Researcher: A histidine at the end of a helix, met by both chains of an antibody Fv, marks this site on uroporphyrin-III methyltransferase.

The target is: MFRIKRVYEPRTRSDGQRFLVERLWPRGIKKEALAQDAWIKEVAPSTQLRQWFGHRVERWEPFMQRYRHELDANQDAWKPLLEAGRHGTVTLLYSARDVEHNGALVLRDYLAARAHR

The starting Fv is: VH: EVQLQESGPSLVKPSQTLSLTCSVTGDLVPTDAWSWIRKFPGNKLEYMGYINYRGDTHYHPSLKSRISITRDTSKNQHYLQLSSVTTEDTATYYCANGFTAYWGEGTLVTVSA VL: DIVLTQSPATLSVTPGDSVSLSCRASQSVLFLLHWYQQKSHESPRLLIKYATKRVSGIPSRFSGSGSGTDFTLSINSVETEDFGMYFCQQRFSRPVTFGGGTKLEIK

Predicted complex (target, then binder):
């Protein structure tokens, strides 16, 4: 089961394994405080794609398509997440304020679609 | 916070089926998976397989024809059955959660005539 | 199956020594390599996740490094409670496999 959670929300046991899927460390969080199991920078949207999106909601659909293309080309980055999800819940930690338009949502759906194969 | 305990016979005859129960107590995560691992004489560990929260199973290829892992979520129990045992199946059997972060105490099972 | 080869098989040390235990994978497991300790008459205990992440409650003298095929568990200043078996485990590819172990014993 793949879930998403903002890094600023408290950890719960139902989170299962916790992975930071941002390219940069979140502002305002000490390294020891996040309690992530691993940080997978390589699975986050490219710097160019993130900057181009710039949290502009009108760019959401093309952002999703471009990010899925990046994921298709980078199986080594997300394969660990898929394998972890075979054994229980995986929570993808993200920092964006917009809970409806962020890369973690795309990644969650991408992984969930592939977990049944 | 999670406790696992194996139970079942300590002695099984060759050609019989080994049957073990894992009882889980404490603060359970409903979406966790449940695994069986065995340790042979000589300290070799073998991951036997798991059952996930959907009921899907995955087994070690060398055991696939003889192994069954099942569960009863209402009792918080999961079960190992290993058929047609030989003396080479003598081992300490452990149950664990999916990531093998929590382990039972282990139970020695001897296969002997 | 991915084979994990641990070396040395036995490591004899005096408390206070610093040691390194090797685990080599037959193919890349990326960072999906985990370390366990098993003392006599105990169940395995998870020490390190994902090559480098120390589990909560594990002393800071334990550290992990490596990626791909070559991994190391380091123990800085071994204490008497550290003697026992150490196993690596890969979860990159099914089936999950363990290394053959390294026995850490008192010299």
């Amino acid at each position: 089961m793949f879930r998403i959670k903002r890094v600023y929300e408290p950890r719960t046991r139902s989170d299962g394994q916790r992975f930071l899927v941002e390219r940069l460390w979140p502002r305002g969080i000490k390294k020891e405080a996040l309690a992530q199991d691993a940080w997978i920078k390589e699975v986050a949207p490219s710097t160019q794609l993130r900057q181009w999106f710039g949290h502009r909601v009108e760019r959401w659909e093309p952002f999703m398509q471009r990010y899925r293309h990046e994921l298709d080309a980078n199986q080594d980055a997300w394969k660990p997440l898929l394998e972890a999800g075979r054994h229980g819940t995986v929570t993808l930690l993200y920092s964006a304020r917009d809970v409806e338009h962020n890369g973690a949502l795309v990644l969650r759906d991408y992984l969930a679609a592939r977990a049944h194969r | 916070e999670v406790q696992l305990q194996e139970s079942g016979p300590s002695l099984v005859k060759p050609s019989q089926t080994l049957s073990l129960t894992c009882s889980v107590t404490g603060d359970l995560v409903p979406t966790d998976a449940w695994s069986w691992i065995r340790k042979f004489p000589g300290n070799k560990l073998e991951y036997m397989g798991y059952i996930n929260y959907r009921g899907d199973t995955h087994y070690h290829p060398s055991l696939k024809s003889r192994i069954s892992i099942t569960r009863d979520t209402s009792k918080n129990q999961h079960y190992l059955q290993l058929s047609s045992v030989t003396t080479e199946d003598t081992a300490t059997y452990y149950c664990a959660n999916g990531f093998t972060a929590y382990w039972g105490e282990g139970t020695l099972v001897t296969v002997s005539a | 199956d991915i084979v994990l080869t641990q070396s040395p098989a036995t490591l004899s040390v005096t408390p206070g020594d610093s040691v390194s235990l090797s685990c080599r994978a037959s193919q890349s497991v990326l960072f999906l390599l985990h370390w366990y300790q098993q003392k006599s008459h105990e169940s395995p205990r998870l020490l390190i996740k994902y090559a480098t992440k120390r589990v909560s409650g594990i002393p800071s003298r334990f550290s992990g490094s490596g990626s791909g095929t070559d991994f190391t568990l380091s123990i800085n200043s071994v204490e008497t409670e550290d003697f026992g078996m150490y196993f690596c485990q890969q979860r990159f590819s099914r089936p999950v496999t363990f290394g053959g172990g390294t026995k850490l014993e008192i010299k």

Modeller: That is target His87. Numbering runs sequentially along each chain. Binder residues are called heavy or light, and all others are the target's. However plausible, the structures and binding effects here are computed, not measured.

Researcher: What do heavy Ala33Met and heavy Tyr53Asp do?

Modeller: Predicted binding is sharply reduced. Heavy Ala33 originally rests against His87, their backbones hydrogen-bonded, and heavy Tyr53 lies against Met1. The variant has no reliable pose, so crowding by methionine is only a guess.

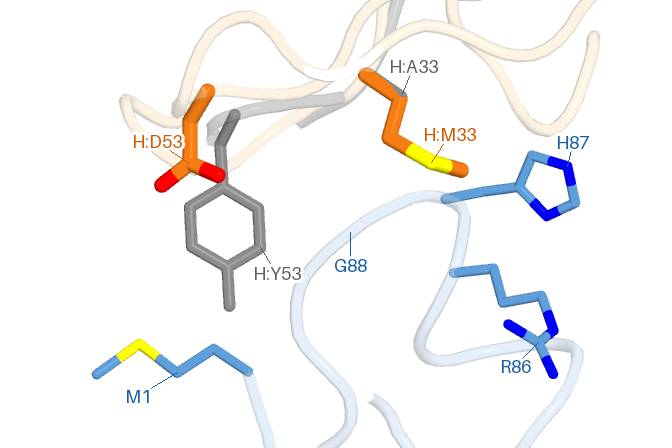
Heavy Ala33Met and Tyr53Asp are overlaid on the earlier pose near His87 and Met1, with old side chains gray, new ones orange and target residues blue. The close-ups each come from a single predicted structure, whose polar contacts are dashed; the discussion ignores those that don't recur across predictions.

Researcher: And heavy Arg54Gly with light Phe31Asn?

Modeller: The pair underperforms badly in silico. It removes an arginine that hydrogen-bonds to His116 and a ring covering Ile40 and Pro80. Where the variant would sit is unclear.

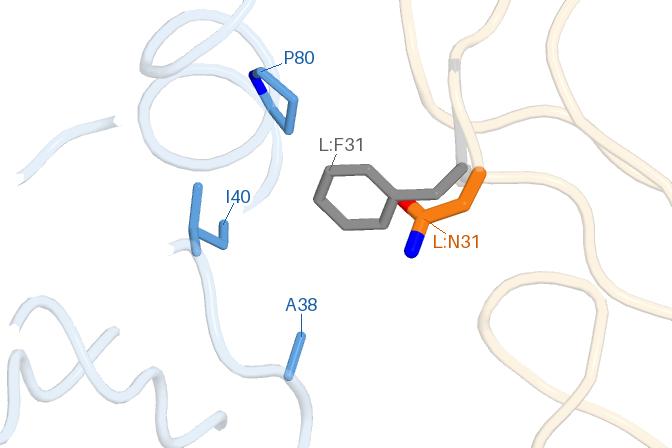
Light Phe31Asn is shown with target Ala38, Ile40 and Pro80.

Researcher: What about heavy Leu28Asp with heavy Arg54Asn?

Modeller: They are expected to reduce affinity. Heavy position 28 only grazes Arg13 either way, while the asparagine loses the His116 bond. Heavy Asn52 gains a bond to the Arg86 backbone, but CDR-H1 loses packing against Arg13 and its bond to Thr89.

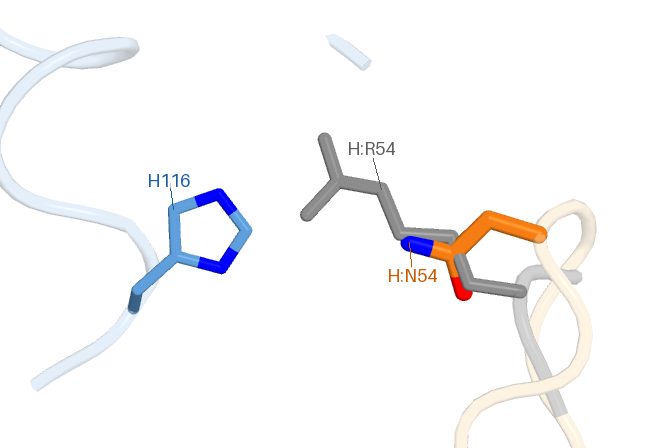
Heavy Arg54Asn is shown with target His116.

Researcher: Heavy Tyr50Arg with light Leu32Tyr?

Modeller: They are predicted to destabilize the complex severely. The original residues touch His87 and Pro80, respectively. Repulsion from Arg86 or excess bulk at Pro80 could matter, but no dependable pose confirms either.

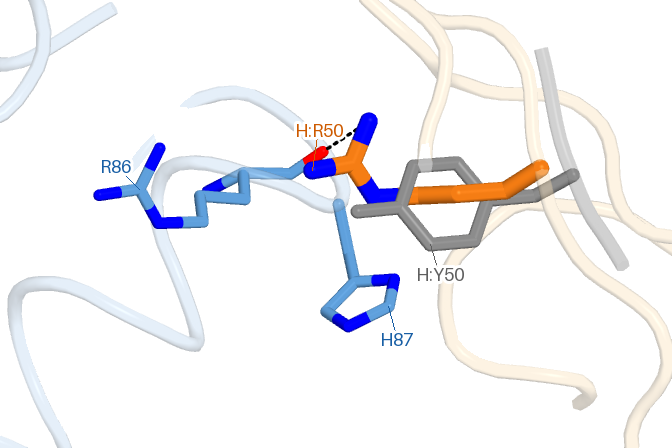
Heavy Tyr50Arg appears with target Arg86 and His87.

Researcher: How do heavy Tyr50Pro, heavy Gly98Gln and light Leu32Ile fare?

Modeller: They underperform by a wide margin in silico, leaving the new contacts uncertain. Both heavy positions border His87, and light Leu32 meets Pro80. Adding proline or removing glycine may strain the backbone.

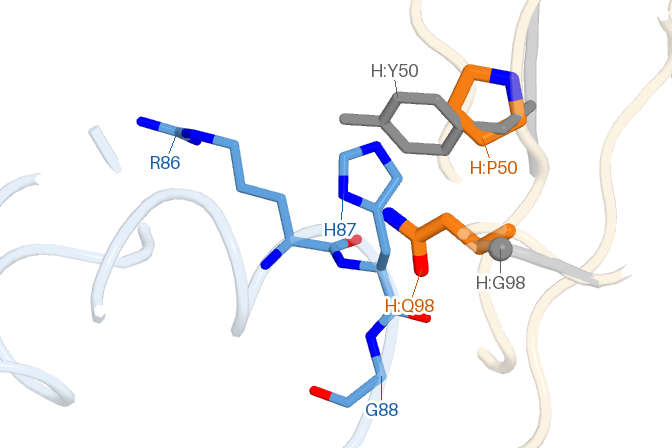
Heavy Gly98Gln and Tyr50Pro are overlaid on the earlier pose near target His87.

Researcher: Heavy Tyr50Leu, with light Phe31Tyr and light Tyr50Asp?

Modeller: Predicted binding is greatly reduced, and the variant cannot be placed reliably. Light Tyr50 normally hydrogen-bonds to Gln17 and covers Phe19, Asp37 and Ala38. Aspartate there might repel Asp37, though the other substitutions may contribute.

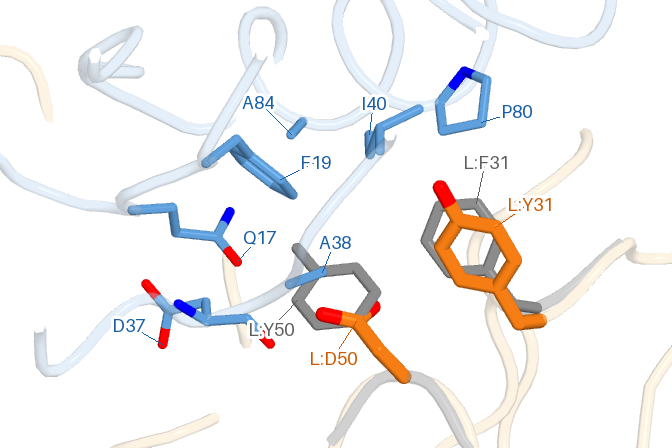
Light Tyr50Asp and Phe31Tyr are overlaid on the earlier pose near target Phe19, Asp37 and Ile40.

Researcher: What does heavy Phe99Thr do?

Modeller: It is expected to enhance affinity and becomes the working design. Both side chains at this CDR-H3 position lie against Gln17, so the contacts don't explain the gain.

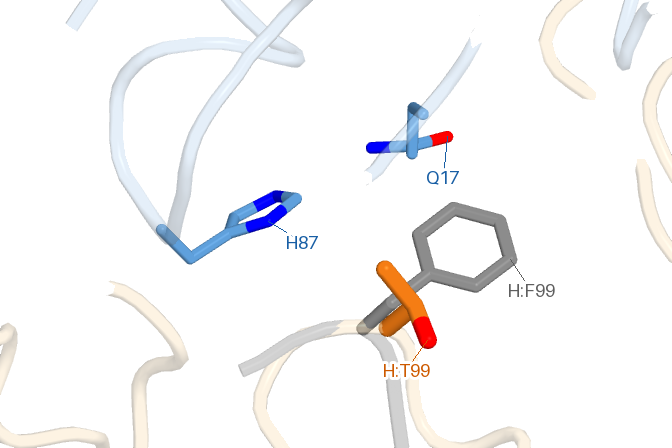
Heavy Phe99Thr is shown with target Gln17 and His87.

Researcher: And light Leu30Ser, Tyr50Phe and Phe92Glu?

Modeller: That variant strongly underperforms the working design in silico. Serine gives up most of leucine's contact with Asp76 and Pro80, phenylalanine lacks the hydroxyl that bonds to Gln17, and glutamate only brushes Lys79 and Glu83. Some packing appears elsewhere, but heavy Ala33 loses its His87 bond.

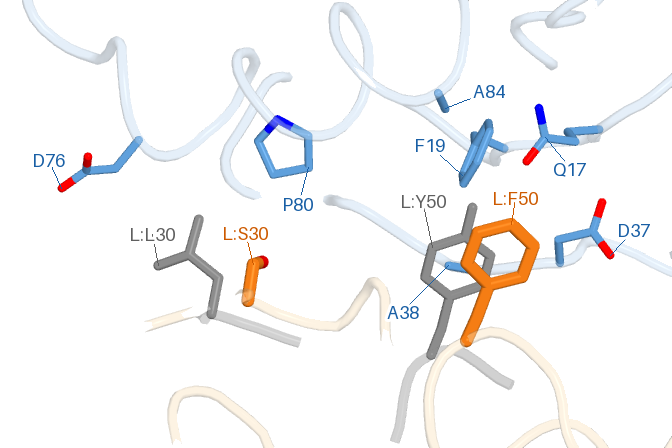
Light Tyr50Phe and Leu30Ser appear with target Gln17, Phe19, Asp76 and Pro80.

Researcher: Heavy Asp27Gln, Thr31Ile and Tyr53Phe?

Modeller: They are expected to reduce affinity steeply. The replaced residues hydrogen-bond to Arg13, Thr89 and the Met1 backbone, respectively. Losing the threonine and tyrosine hydroxyls may matter, but the new arrangement is unresolved.

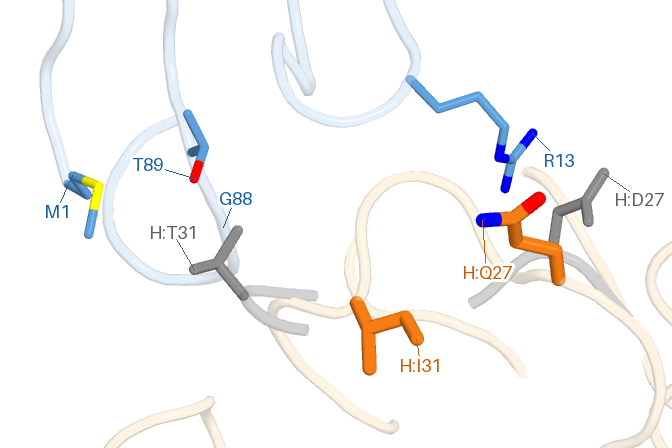
Heavy Thr31Ile and Asp27Gln are overlaid on the earlier pose near target Arg13 and Thr89.

Researcher: What about heavy Ala33Tyr with heavy Tyr50Gln?

Modeller: The pair is predicted to destabilize the complex greatly, with no trustworthy pose. In the working design, heavy Ala33 sits against His87, whereas heavy Tyr50 just skims Arg86.

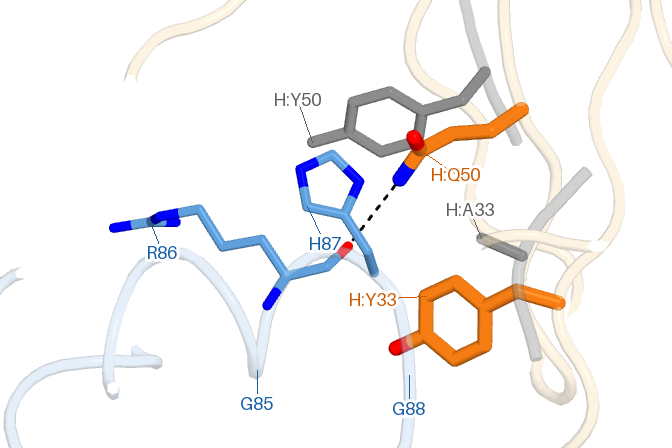
Heavy Ala33Tyr and Tyr50Gln appear with target Arg86 and His87.

Researcher: And heavy Ala33Tyr alone?

Modeller: Predicted binding is again sharply reduced, so this substitution suffices for a large loss. No clear pose emerges, but tyrosine here and methionine earlier suggest little room beside His87.

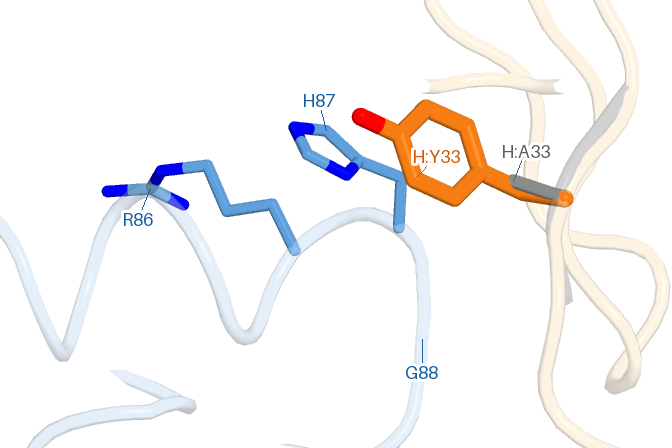
Heavy Ala33Tyr is overlaid on the earlier pose near target His87.

Researcher: Heavy Arg54Asp?

Modeller: It underperforms in silico. Arginine only grazes His116 here, and aspartate finds no lasting partner. The cost may be indirect: backbone bonds to Arg13 and His87 disappear, although others form to Thr89 and Arg86.

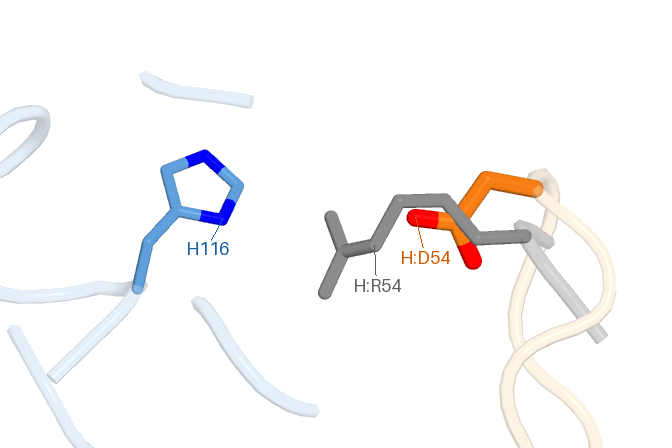
Heavy Arg54Asp is shown with target His116.

Researcher: Heavy Ala33Tyr with light Phe92Met?

Modeller: This is expected to reduce affinity greatly, and its geometry is uncertain. The tyrosine beside His87 does that unaided, so we learn little about light position 92, where phenylalanine scarcely reaches Glu83.

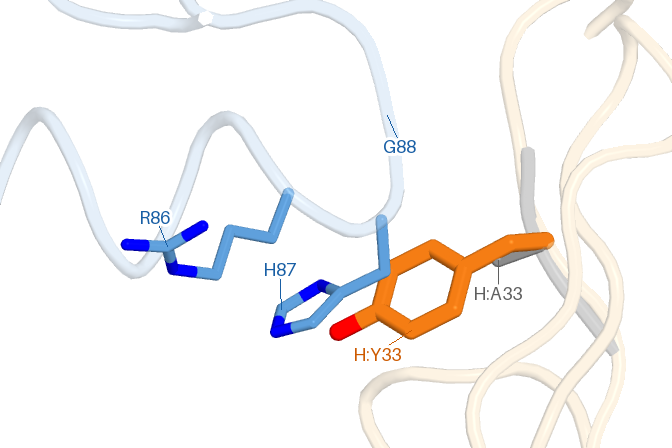
Heavy Ala33Tyr is overlaid on the earlier pose near target Arg86, His87 and Gly88.

Researcher: What does light Leu30Lys do?

Modeller: Predicted binding is essentially unchanged, so leucine stays. Lysine keeps the Asp76 contact but leaves Pro80, while light Phe31 picks up Ala38, perhaps an even trade.

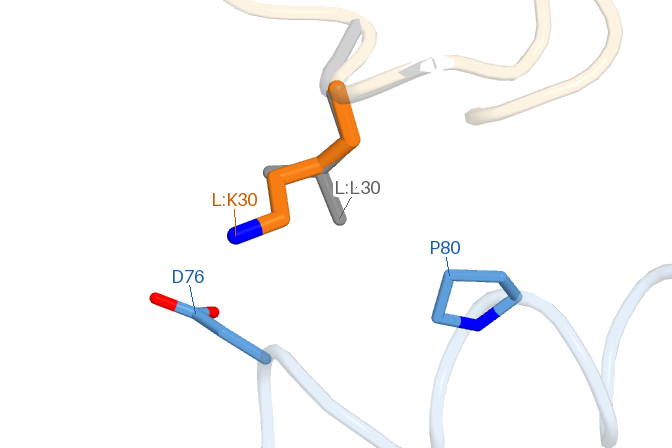
Light Leu30Lys is shown with target Asp76 and Pro80.

Researcher: Light Arg91Leu with light Phe92Met?

Modeller: This CDR-L3 pair is predicted to stabilize the complex and joins the working design. Leucine replaces arginine's hydrogen bond to His87 with packing, and flexible methionine settles along Lys79, Pro80 and Glu83. Heavy Thr99 also reaches His87. Closer packing may outweigh the loss of heavy Ala33's backbone bond, though neither substitution can be credited alone.

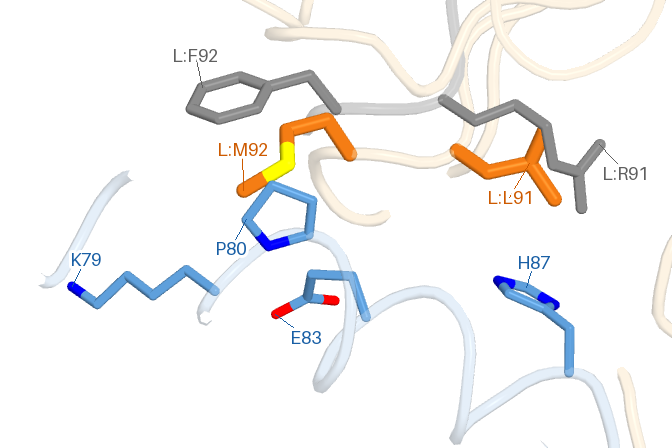
Light Phe92Met and Arg91Leu appear with target Lys79, Pro80, Glu83 and His87.

Researcher: And heavy Tyr53Arg?

Modeller: Predicted binding is reduced. Arginine hardly meets Met1, where tyrosine makes steady contact, and heavy Thr31 loses Met1 too. That nonpolar target side chain probably prefers a ring to a charge.

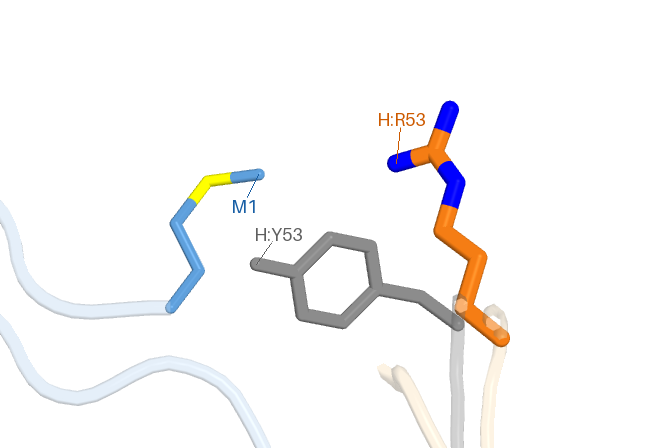
Heavy Tyr53Arg is shown with target Met1.

Researcher: How about heavy Tyr50Gln, heavy Ala101Glu and light Leu30Lys?

Modeller: The variant outperforms the working design in silico and replaces it. Glutamine hydrogen-bonds to His87 where tyrosine packed. Lysine keeps leucine's contacts and adds a salt bridge to Asp76, while heavy position 101 still makes no steady contact. A backbone bond to His87 shifts from heavy Gly98 to heavy Thr99, and heavy Ala33 loses its packing there. The contributions cannot be separated.

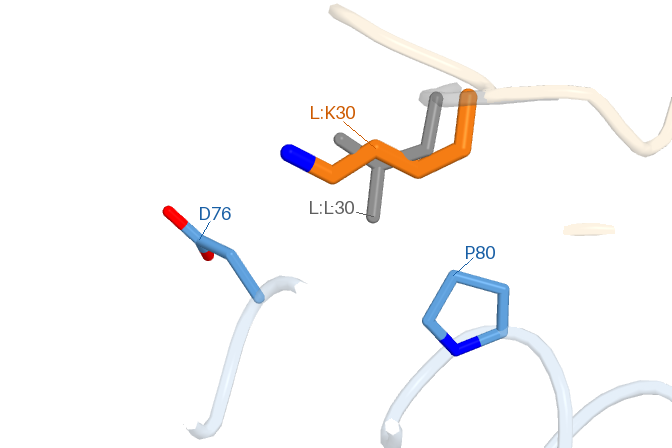
Light Leu30Lys appears with target Asp76 and Pro80.

Researcher: Heavy Tyr53Asp with light Tyr50Asn?

Modeller: They are predicted to destabilize the complex. Aspartate loses Met1, and asparagine keeps the Gln17 bond but none of the ring's packing against Gln17, Phe19 and Asp37. Heavy Thr99's backbone bond to His87 also goes.

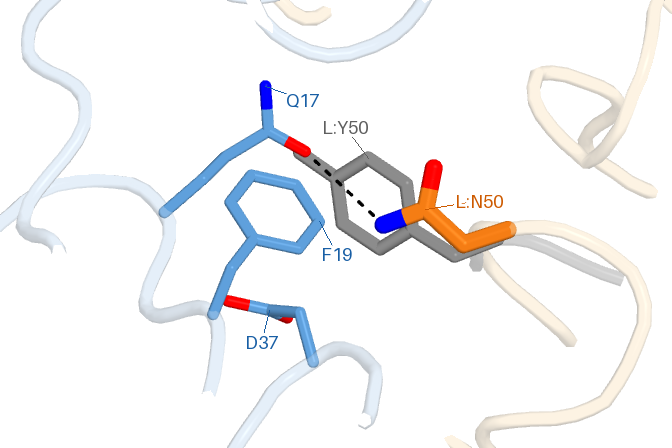
Light Tyr50Asn is shown with target Gln17, Phe19 and Asp37.

Researcher: Which design comes out best?

Modeller: The one carrying heavy Tyr50Gln, Phe99Thr and Ala101Glu, with light Leu30Lys, Arg91Leu and Phe92Met. Its predicted binding is greatly improved over the start, and its interface is modelled with confidence.

Its sequence is: VH: EVQLQESGPSLVKPSQTLSLTCSVTGDLVPTDAWSWIRKFPGNKLEYMGQINYRGDTHYHPSLKSRISITRDTSKNQHYLQLSSVTTEDTATYYCANGTTEYWGEGTLVTVSA VL: DIVLTQSPATLSVTPGDSVSLSCRASQSVKFLLHWYQQKSHESPRLLIKYATKRVSGIPSRFSGSGSGTDFTLSINSVETEDFGMYFCQQLMSRPVTFGGGTKLEIK

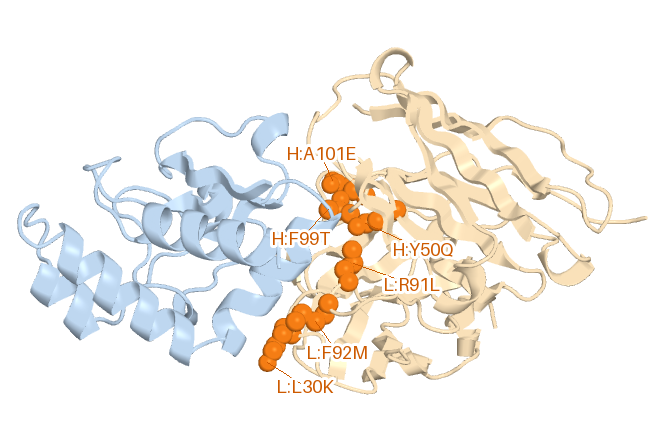
The whole final complex shows the target pale blue, the binder pale orange and the substituted side chains as orange spheres.

Researcher: So what does this target want from a binder?

Modeller: The predictions favor surrounding His87 with moderately sized residues that pack or hydrogen-bond: heavy Gln50, heavy Thr99 and light Leu91. Along the same helix, they favor flexible, nonpolar light Met92 over Pro80 and positive light Lys30 at Asp76, although the lysine gives no gain alone.

They also favor keeping aromatic rings: heavy Tyr53 on Met1, light Phe31 on Ile40 and Pro80, and light Tyr50 on Phe19, with its hydroxyl available to Gln17. Heavy Thr31's bond to Thr89 and light Lys49's salt bridge to Asp37 add polar support.

They argue against bulk at heavy position 33, charge at heavy position 53, and replacing heavy Arg54, even though its direct contacts don't explain its value.